User: The target is the RNA polymerase alpha subunit C-terminal domain-containing protein from Bacillaceae.

Target sequence: MTNHSDFQKILAKPAQRALAGANIETLEQLSKYSEAEIMELHGIGQNAFKKLQEALSDNGLSFALKK

Starting antibody Fv: VH: QVQLQESGAGLVKPSETLSLTCGVAGGSISNYVWSWIRQPPGKGLEWIGEIKPSGSTLYNPSLKSRVTISVDTSKSQFSLKLSSVTAADTAVYYCARGRYGDEDYRILDYWGQGTLVTVSS VL: DIQMTQSPSILSASVGDRVTITCRASQSIENYLAWYQQKPGKAPTLVIYDATTLQSGVPSRFSGTESGTEFTLTISSLQPDDFATYYCQQSYDLVLTFGQGTKLEIK

Co-folded model of the target and the binder:
Amino acid sequence: MTNHSDFQKILAKPAQRALAGANIETLEQLSKYSEAEIMELHGIGQNAFKKLQEALSDNGLSFALKK
Amino acid sequence: QVQLQESGAGLVKPSETLSLTCGVAGGSISNYVWSWIRQPPGKGLEWIGEIKPSGSTLYNPSLKSRVTISVDTSKSQFSLKLSSVTAADTAVYYCARGRYGDEDYRILDYWGQGTLVTVSS
Amino acid sequence: DIQMTQSPSILSASVGDRVTITCRASQSIENYLAWYQQKPGKAPTLVIYDATTLQSGVPSRFSGTESGTEFTLTISSLQPDDFATYYCQQSYDLVLTFGQGTKLEIK
Repeated sequence: MTNHSDFQKILAKPAQRALAGANIETLEQLSKYSEAEIMELHGIGQNAFKKLQEALSDNGLSFALKK
Repeated sequence: QVQLQESGAGLVKPSETLSLTCGVAGGSISNYVWSWIRQPPGKGLEWIGEIKPSGSTLYNPSLKSRVTISVDTSKSQFSLKLSSVTAADTAVYYCARGRYGDEDYRILDYWGQGTLVTVSS
Repeated sequence: DIQMTQSPSILSASVGDRVTITCRASQSIENYLAWYQQKPGKAPTLVIYDATTLQSGVPSRFSGTESGTEFTLTISSLQPDDFATYYCQQSYDLVLTFGQGTKLEIK
């Protein structure tokens, strides 16, 4: 599952592991989660979050609304 | 600036539950990860686990079945419970702040002074 | 779990000496390594993070290196305040692990 991750060139390894543990491998999958849900993951800090936000925006996507 | 202080009983009987609280002063509990670490007398450091202010926990697999970490953000406190203790659980217990700032990884930048917990009958 | 092995276990040195402590990871951890200093009866304090970056307030005589899975902490001119036990810690994995420690003693 690791070689197909959209995050391999974007995130540091701890953040990649955090998303992999939640079964998030693509930006489309990521867009199904709210900001709060992603910030709950161990290994996701402000730097990783900023990079994810930028990657979503660059691809015409955004985080989901809070549930 | 940020100050952490462990509190709780220093003596626990075998098979009972060790319970500690860490008070956080001089800074926000939000935007950080809060960890427990222990050190048996004369030995090295063992990471027990961590909690985010949301309540999300991550535990050392070697202790996972016996560990509960919780947080009360309104009191700026987080806690440790370790069940079914034995003499092997005798250690100095530290609480610490895990920084997630610009680096996106966990370093333990502020530590409490530590509290010795002895497991003895 | 990623094992961190420190060497030596005990290092005897004199004030003014240059000393080097080594930490080896059981697998690649990139630069996700920190060094802590612990004085007797006290909590550890952060010295270096990202393998080579000094924590704010740490004297410039401390430095860190990385080469593959080997990491070093060097003190260029040992001061009395530096006699302590040193621990490395990896943060590559979500589960944090420490080396077993290196005690730096006065000779």

Model: All structures and effects on binding here are a prediction model's presumably reasonable guesses, not measurements.

User: I number each chain sequentially, marking the antibody's heavy and light chains H: and L: and leaving target residues unprefixed. How does H:Y105->E stack up against the starting design, our first reference?

Model: It comes out ahead in predicted binding and becomes the reference. Neither residue at this CDR-H3 position keeps a steady target contact, so the benefit may be indirect. Elsewhere, H:N31 gains a hydrogen bond to Q46 and the H:D102 backbone gains one to N47, while H:D104 lets go of G45.

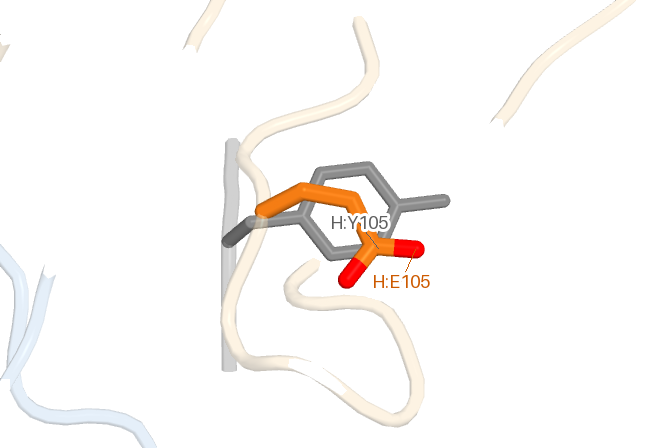
H:Y105->E, with the old side chain gray and the new one orange; target residues, blue in close-ups, are too distant to appear here. These views use one predicted model apiece and draw its polar contacts as dashes; the discussion ignores those that don't recur across predictions.

User: True or false: L:Y32->D with L:Y92->H changes binding very little.

Model: False; predicted binding deteriorates. In CDR-L1, tyrosine rests against P14, which aspartate only grazes. In CDR-L3, histidine keeps the K13 contact and backbone hydrogen bond to R17, but loses tyrosine's packing and side-chain bond with that arginine. The salt bridge from L:E30 to K13 also goes. Either mutation could be responsible.

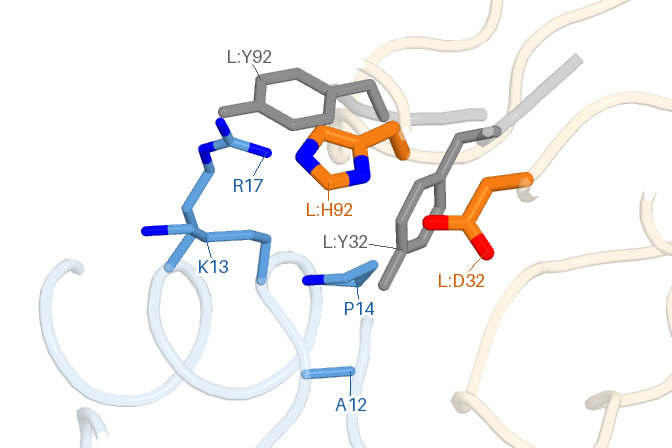
L:Y32->D and L:Y92->H beside target residues K13, P14 and R17.

User: Does the antibody bind better with L:T52->S and L:Y92->E?

Model: Yes, it is predicted to, and this candidate becomes the reference. Glutamate preserves the K13 packing and backbone bond to R17, and its negative charge forms a salt bridge with that arginine. L:L94 also settles against R17, and H:D104 bonds to N47. Charge pairing is a plausible explanation, although L:S52, out of contact in CDR-L2, may contribute.

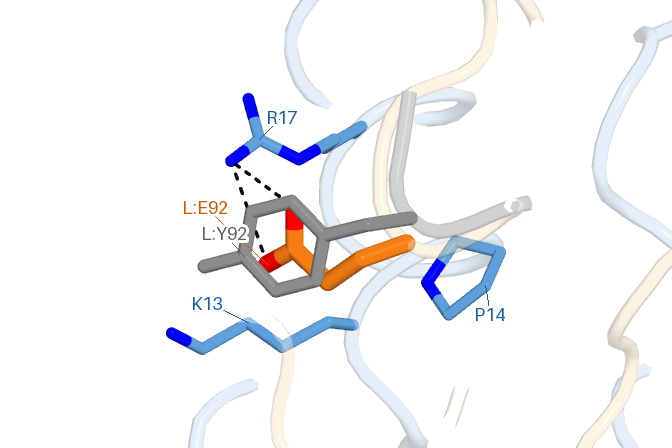
L:Y92->E beside target residues K13, P14 and R17.

User: If built, would a candidate with L:S52->T and L:E92->W beat the reference?

Model: Probably not; it is predicted to fall far short. Tryptophan lies against K13 and R17, but both the salt bridge and the backbone bond to R17 disappear. The restored threonine, like the serine, has no lasting target contact.

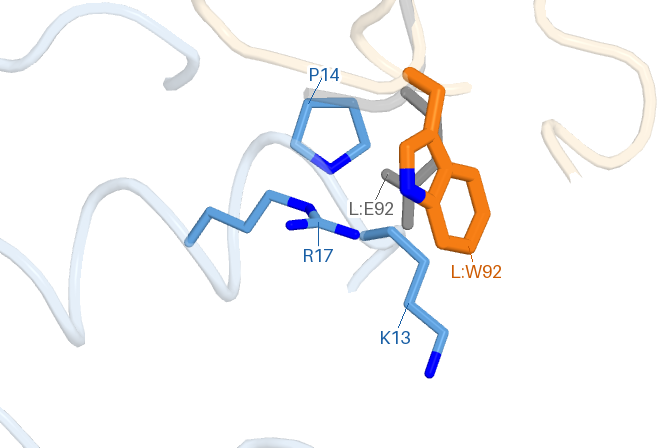
L:E92->W in the double mutant, with target residues K13, P14 and R17.

User: Is the candidate with L:E92->W alone a poorer binder than the reference?

Model: Yes, it is modelled as poorer. The backbone bond to R17 survives, but the salt bridge goes, as does the bond from H:D104 to N47. Aromatic packing seems an inadequate substitute for charge here. The milder drop suggests that keeping L:S52 helps, though no contact of its own explains why.

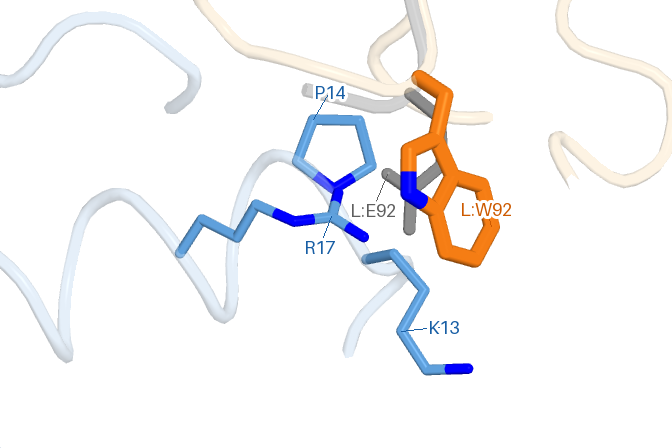
L:E92->W alone, with target residues K13, P14 and R17.

User: Does L:Y32->E give the target a stronger partner?

Model: No, a far weaker one is predicted. Glutamate still lies against P14, while H:D104 loses its bond to N47. The contacts hardly explain so large a drop, but proline rings generally pair well with aromatic faces, which a flexible, charged side chain cannot offer.

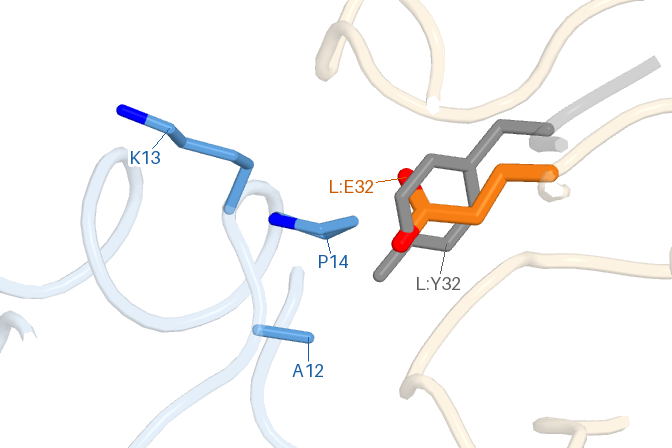
L:Y32->E beside target residues A12, K13 and P14.

User: How does H:Y100->I with H:D104->V compare with the reference?

Model: It falls far behind in predicted binding. In CDR-H3, tyrosine covers G43, I44 and G45 and hydrogen-bonds to the G43 backbone, while aspartate bonds to N47 and the A48 backbone. Their branched, nonpolar replacements cannot make those side-chain bonds and hold no steady contact. H:E103 finds A12 and a salt bridge with K51, apparently too little compensation.

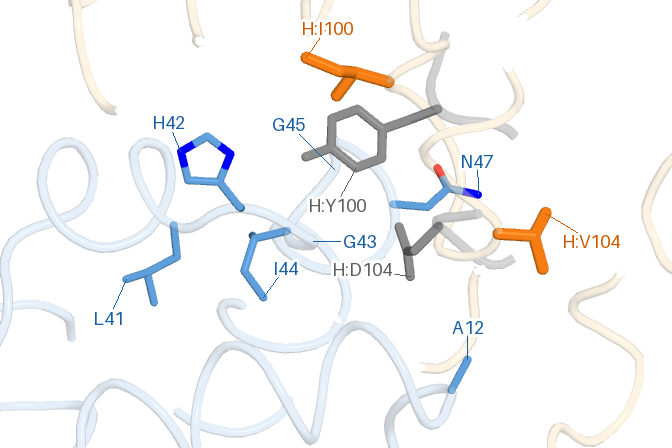
H:Y100->I and H:D104->V with target residues including G43, I44, G45 and N47.

User: True or false: H:D104->Y makes little difference to binding.

Model: False; computed binding deteriorates sharply. Tyrosine loses aspartate's hold on N47 and A48, and neighbouring bonds from H:Y100 to G43 and H:D102 to N47 vanish too. A small carboxylate probably suits the exposed backbone NH groups where this target helix begins, whereas a bulky ring does not.

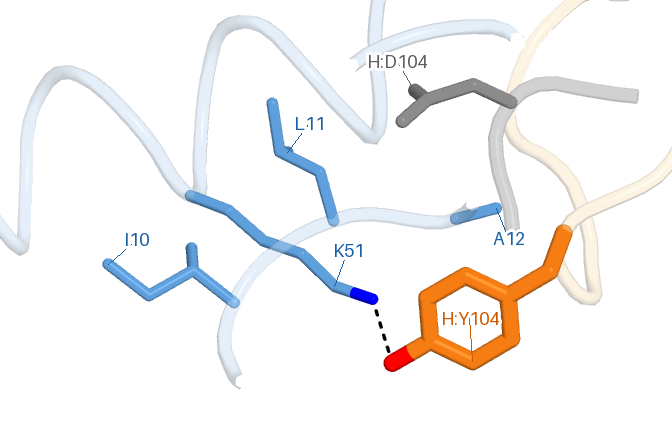
H:D104->Y, with the earlier binder laid onto the new pose, near target residues I10, L11, A12 and K51.

User: Does binding improve with H:Y100->F and L:L94->K?

Model: No, it is predicted to be far worse. Phenylalanine lacks tyrosine's hydroxyl for bonding to G43, and lysine puts a positive charge where leucine leans on R17. Repulsion is conceivable, but the antibody cannot be placed reliably, so the new contacts are unknown.

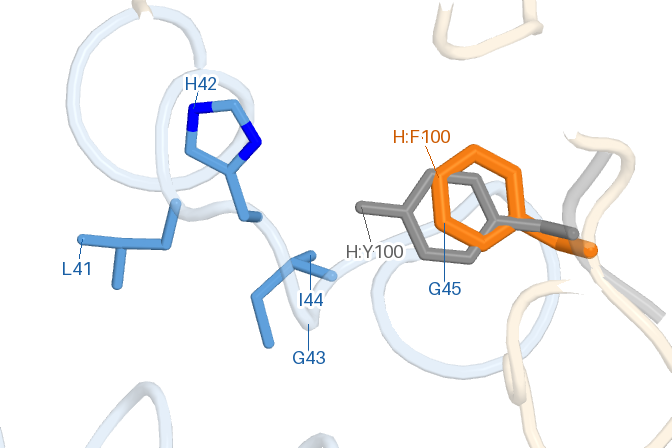
H:Y100->F beside the target stretch from L41 to G45.

User: Would L:Y32->G, once built, beat the reference?

Model: Probably not; its binding is expected to fall short. Glycine has no side chain and gives up the P14 contact, again suggesting that tyrosine's ring is useful there.

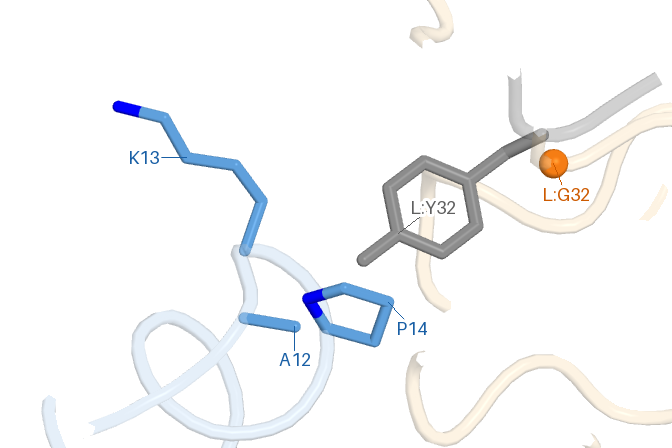
L:Y32->G beside target residues A12, K13 and P14.

User: Does H:Y100->D make a poorer binder?

Model: Yes, a far poorer one in the prediction. The pose shifts, and aspartate bonds to the backbone of Q46 and N47 instead of covering G43 through G45. H:E105 moves onto G43 and I44, while CDR-H2 loses contacts with E40 and H42. The new hydrogen bonds apparently cannot replace the fit that the ring supports.

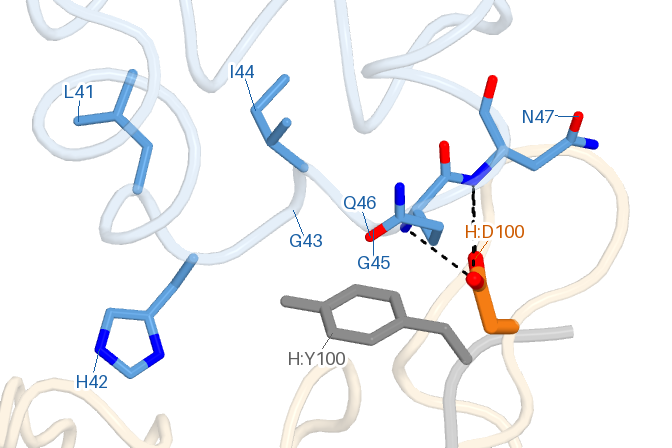
H:Y100->D beside the target stretch from L41 to N47.

User: Could you check whether H:E105->Y with L:E92->Y gives the target a stronger partner?

Model: It gives a much weaker one, as modelled. Both positions revert to their starting residues. L:Y92 packs and hydrogen-bonds with R17 but cannot form the salt bridge, L:L94 slips off R17, and H:Y105 merely brushes P14. This supports keeping the glutamates without separating their contributions.

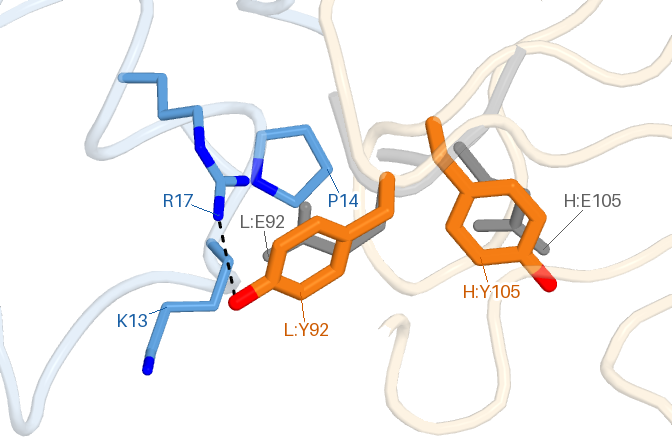
H:E105->Y and L:E92->Y with target residues K13, P14 and R17.

User: Where does H:K52->N with L:E30->Y stand against the reference?

Model: Far behind on predicted binding. In the reference, the CDR-H2 lysine bonds to the backbone of M39, L41 and I44, whereas L:E30 only skims K13. Asparagine is probably too short to reach those carbonyls and lacks the charge they favor. However, the new pose is too uncertain to interpret, and neither mutation is tested alone.

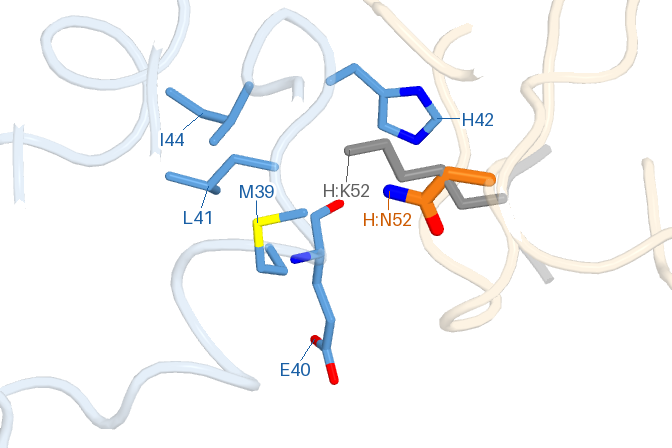
H:K52->N, laid onto the earlier design's pose, with target residues M39, E40, L41, H42 and I44.

User: True or false: L:Y32->W leaves binding nearly unchanged.

Model: False; modelled binding drops steeply. Tryptophan keeps P14 and reaches A12 and K13 as well, so the contacts do not explain the loss. With glutamate and glycine also faring worse, the position seems to prefer tyrosine's particular size and shape.

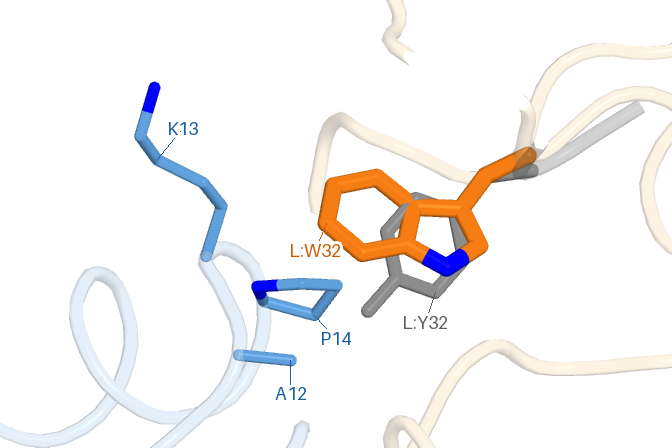
L:Y32->W beside target residues A12, K13 and P14.

User: Does the antibody bind better with H:D102->S and L:L96->F?

Model: Yes, predicted binding improves, making this the reference. Serine keeps aspartate's backbone bond to N47, and neither leucine nor phenylalanine at the CDR-L3 position steadily touches the target. Elsewhere, H:D104 gains packing against A15 and a bond to the G45 backbone, and L:D93 nestles against R17. The loops may settle more favorably, but neither mutation can be credited alone.

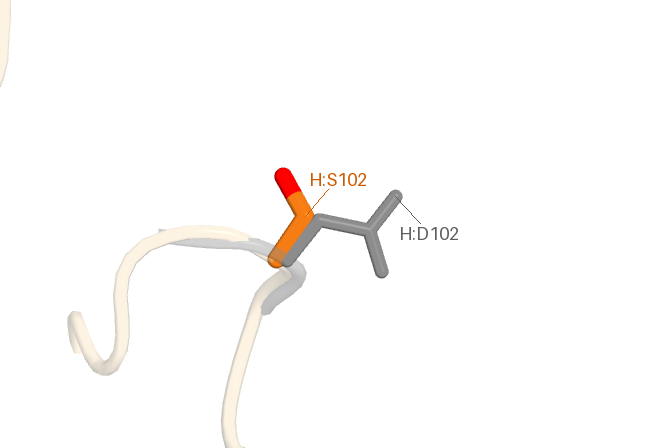
H:D102->S, with no target residue near enough to be drawn.

User: Would a candidate built with H:Y100->F and H:E103->I beat that reference?

Model: Probably not; it falls short in computed binding. Phenylalanine still covers G43 through G45 but loses the hydrogen bond to G43. Of glutamate's faint contacts with A12, P14 and N47, isoleucine retains only A12. H:D104 also releases A15 and G45. The missing hydroxyl may matter, though so may the lost charge.

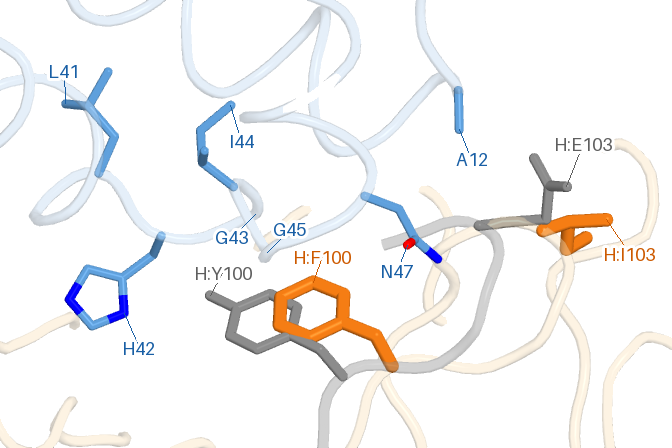
H:Y100->F and H:E103->I with target residues including A12, G43, G45 and N47.

User: Is the candidate with H:E50->S and H:Y100->Q a poorer binder?

Model: Yes, it is predicted to be much poorer. Glutamate in CDR-H2 packs and hydrogen-bonds with the target's H42, which the shorter serine scarcely reaches. Glutamine abandons G43 through G45 for a glancing contact with Q46. The pose shifts and H:S56 loses a bond to H42, plausibly because neighbouring anchors are removed together.

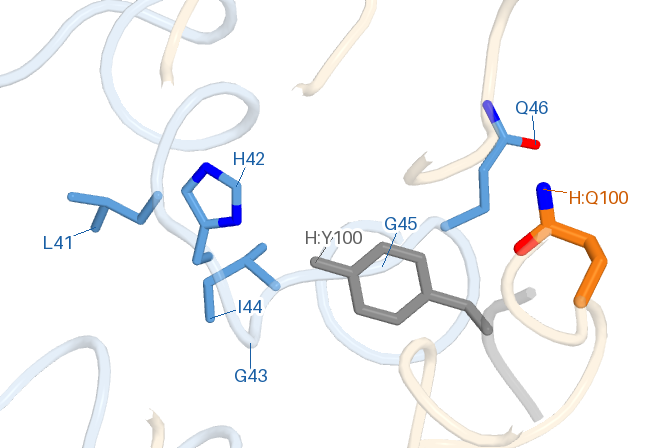
H:Y100->Q beside the target stretch from L41 to Q46.

User: Which design is best overall?

Model: The one carrying H:D102->S, H:Y105->E, L:T52->S, L:Y92->E and L:L96->F. It is predicted to bind far better than the start, with a confidently modelled interface.

Final sequence: VH: QVQLQESGAGLVKPSETLSLTCGVAGGSISNYVWSWIRQPPGKGLEWIGEIKPSGSTLYNPSLKSRVTISVDTSKSQFSLKLSSVTAADTAVYYCARGRYGSEDERILDYWGQGTLVTVSS VL: DIQMTQSPSILSASVGDRVTITCRASQSIENYLAWYQQKPGKAPTLVIYDASTLQSGVPSRFSGTESGTEFTLTISSLQPDDFATYYCQQSEDLVFTFGQGTKLEIK

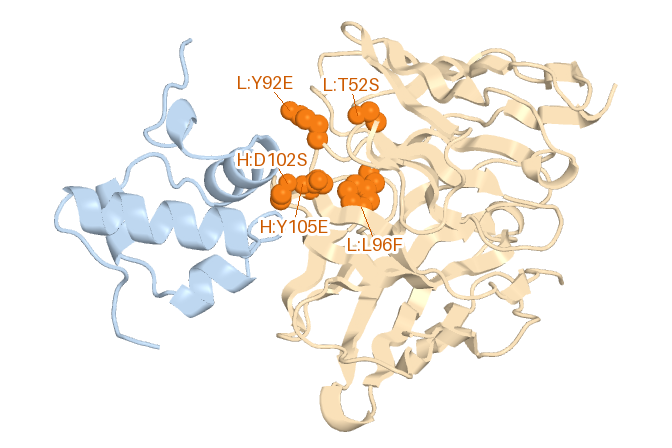
The final complex, with the target pale blue, the antibody pale orange and side chains that differ from the start as orange spheres.

User: What does this target want from a binder?

Model: The predictions favor side chains that satisfy its exposed backbone: a long, positive H:K52 for M39, L41 and I44, the ring and hydroxyl of H:Y100 along G43 through G45, and a small, acidic H:D104 near G45, N47 and A48. H:E50 and H:S56 supply hydrogen bonds to the target's H42, with H:L58 packed alongside.

On the light chain, they favor tyrosine at L:32 against P14, and acidic L:E92 and L:D93 with nonpolar L:L94 around R17. Positions outside direct contact, such as H:105, can also improve predicted binding.

They disfavor aromatics in place of L:E92, bulk at H:104, and replacing either H:Y100 or L:Y32, even when the substitute touches more of the target.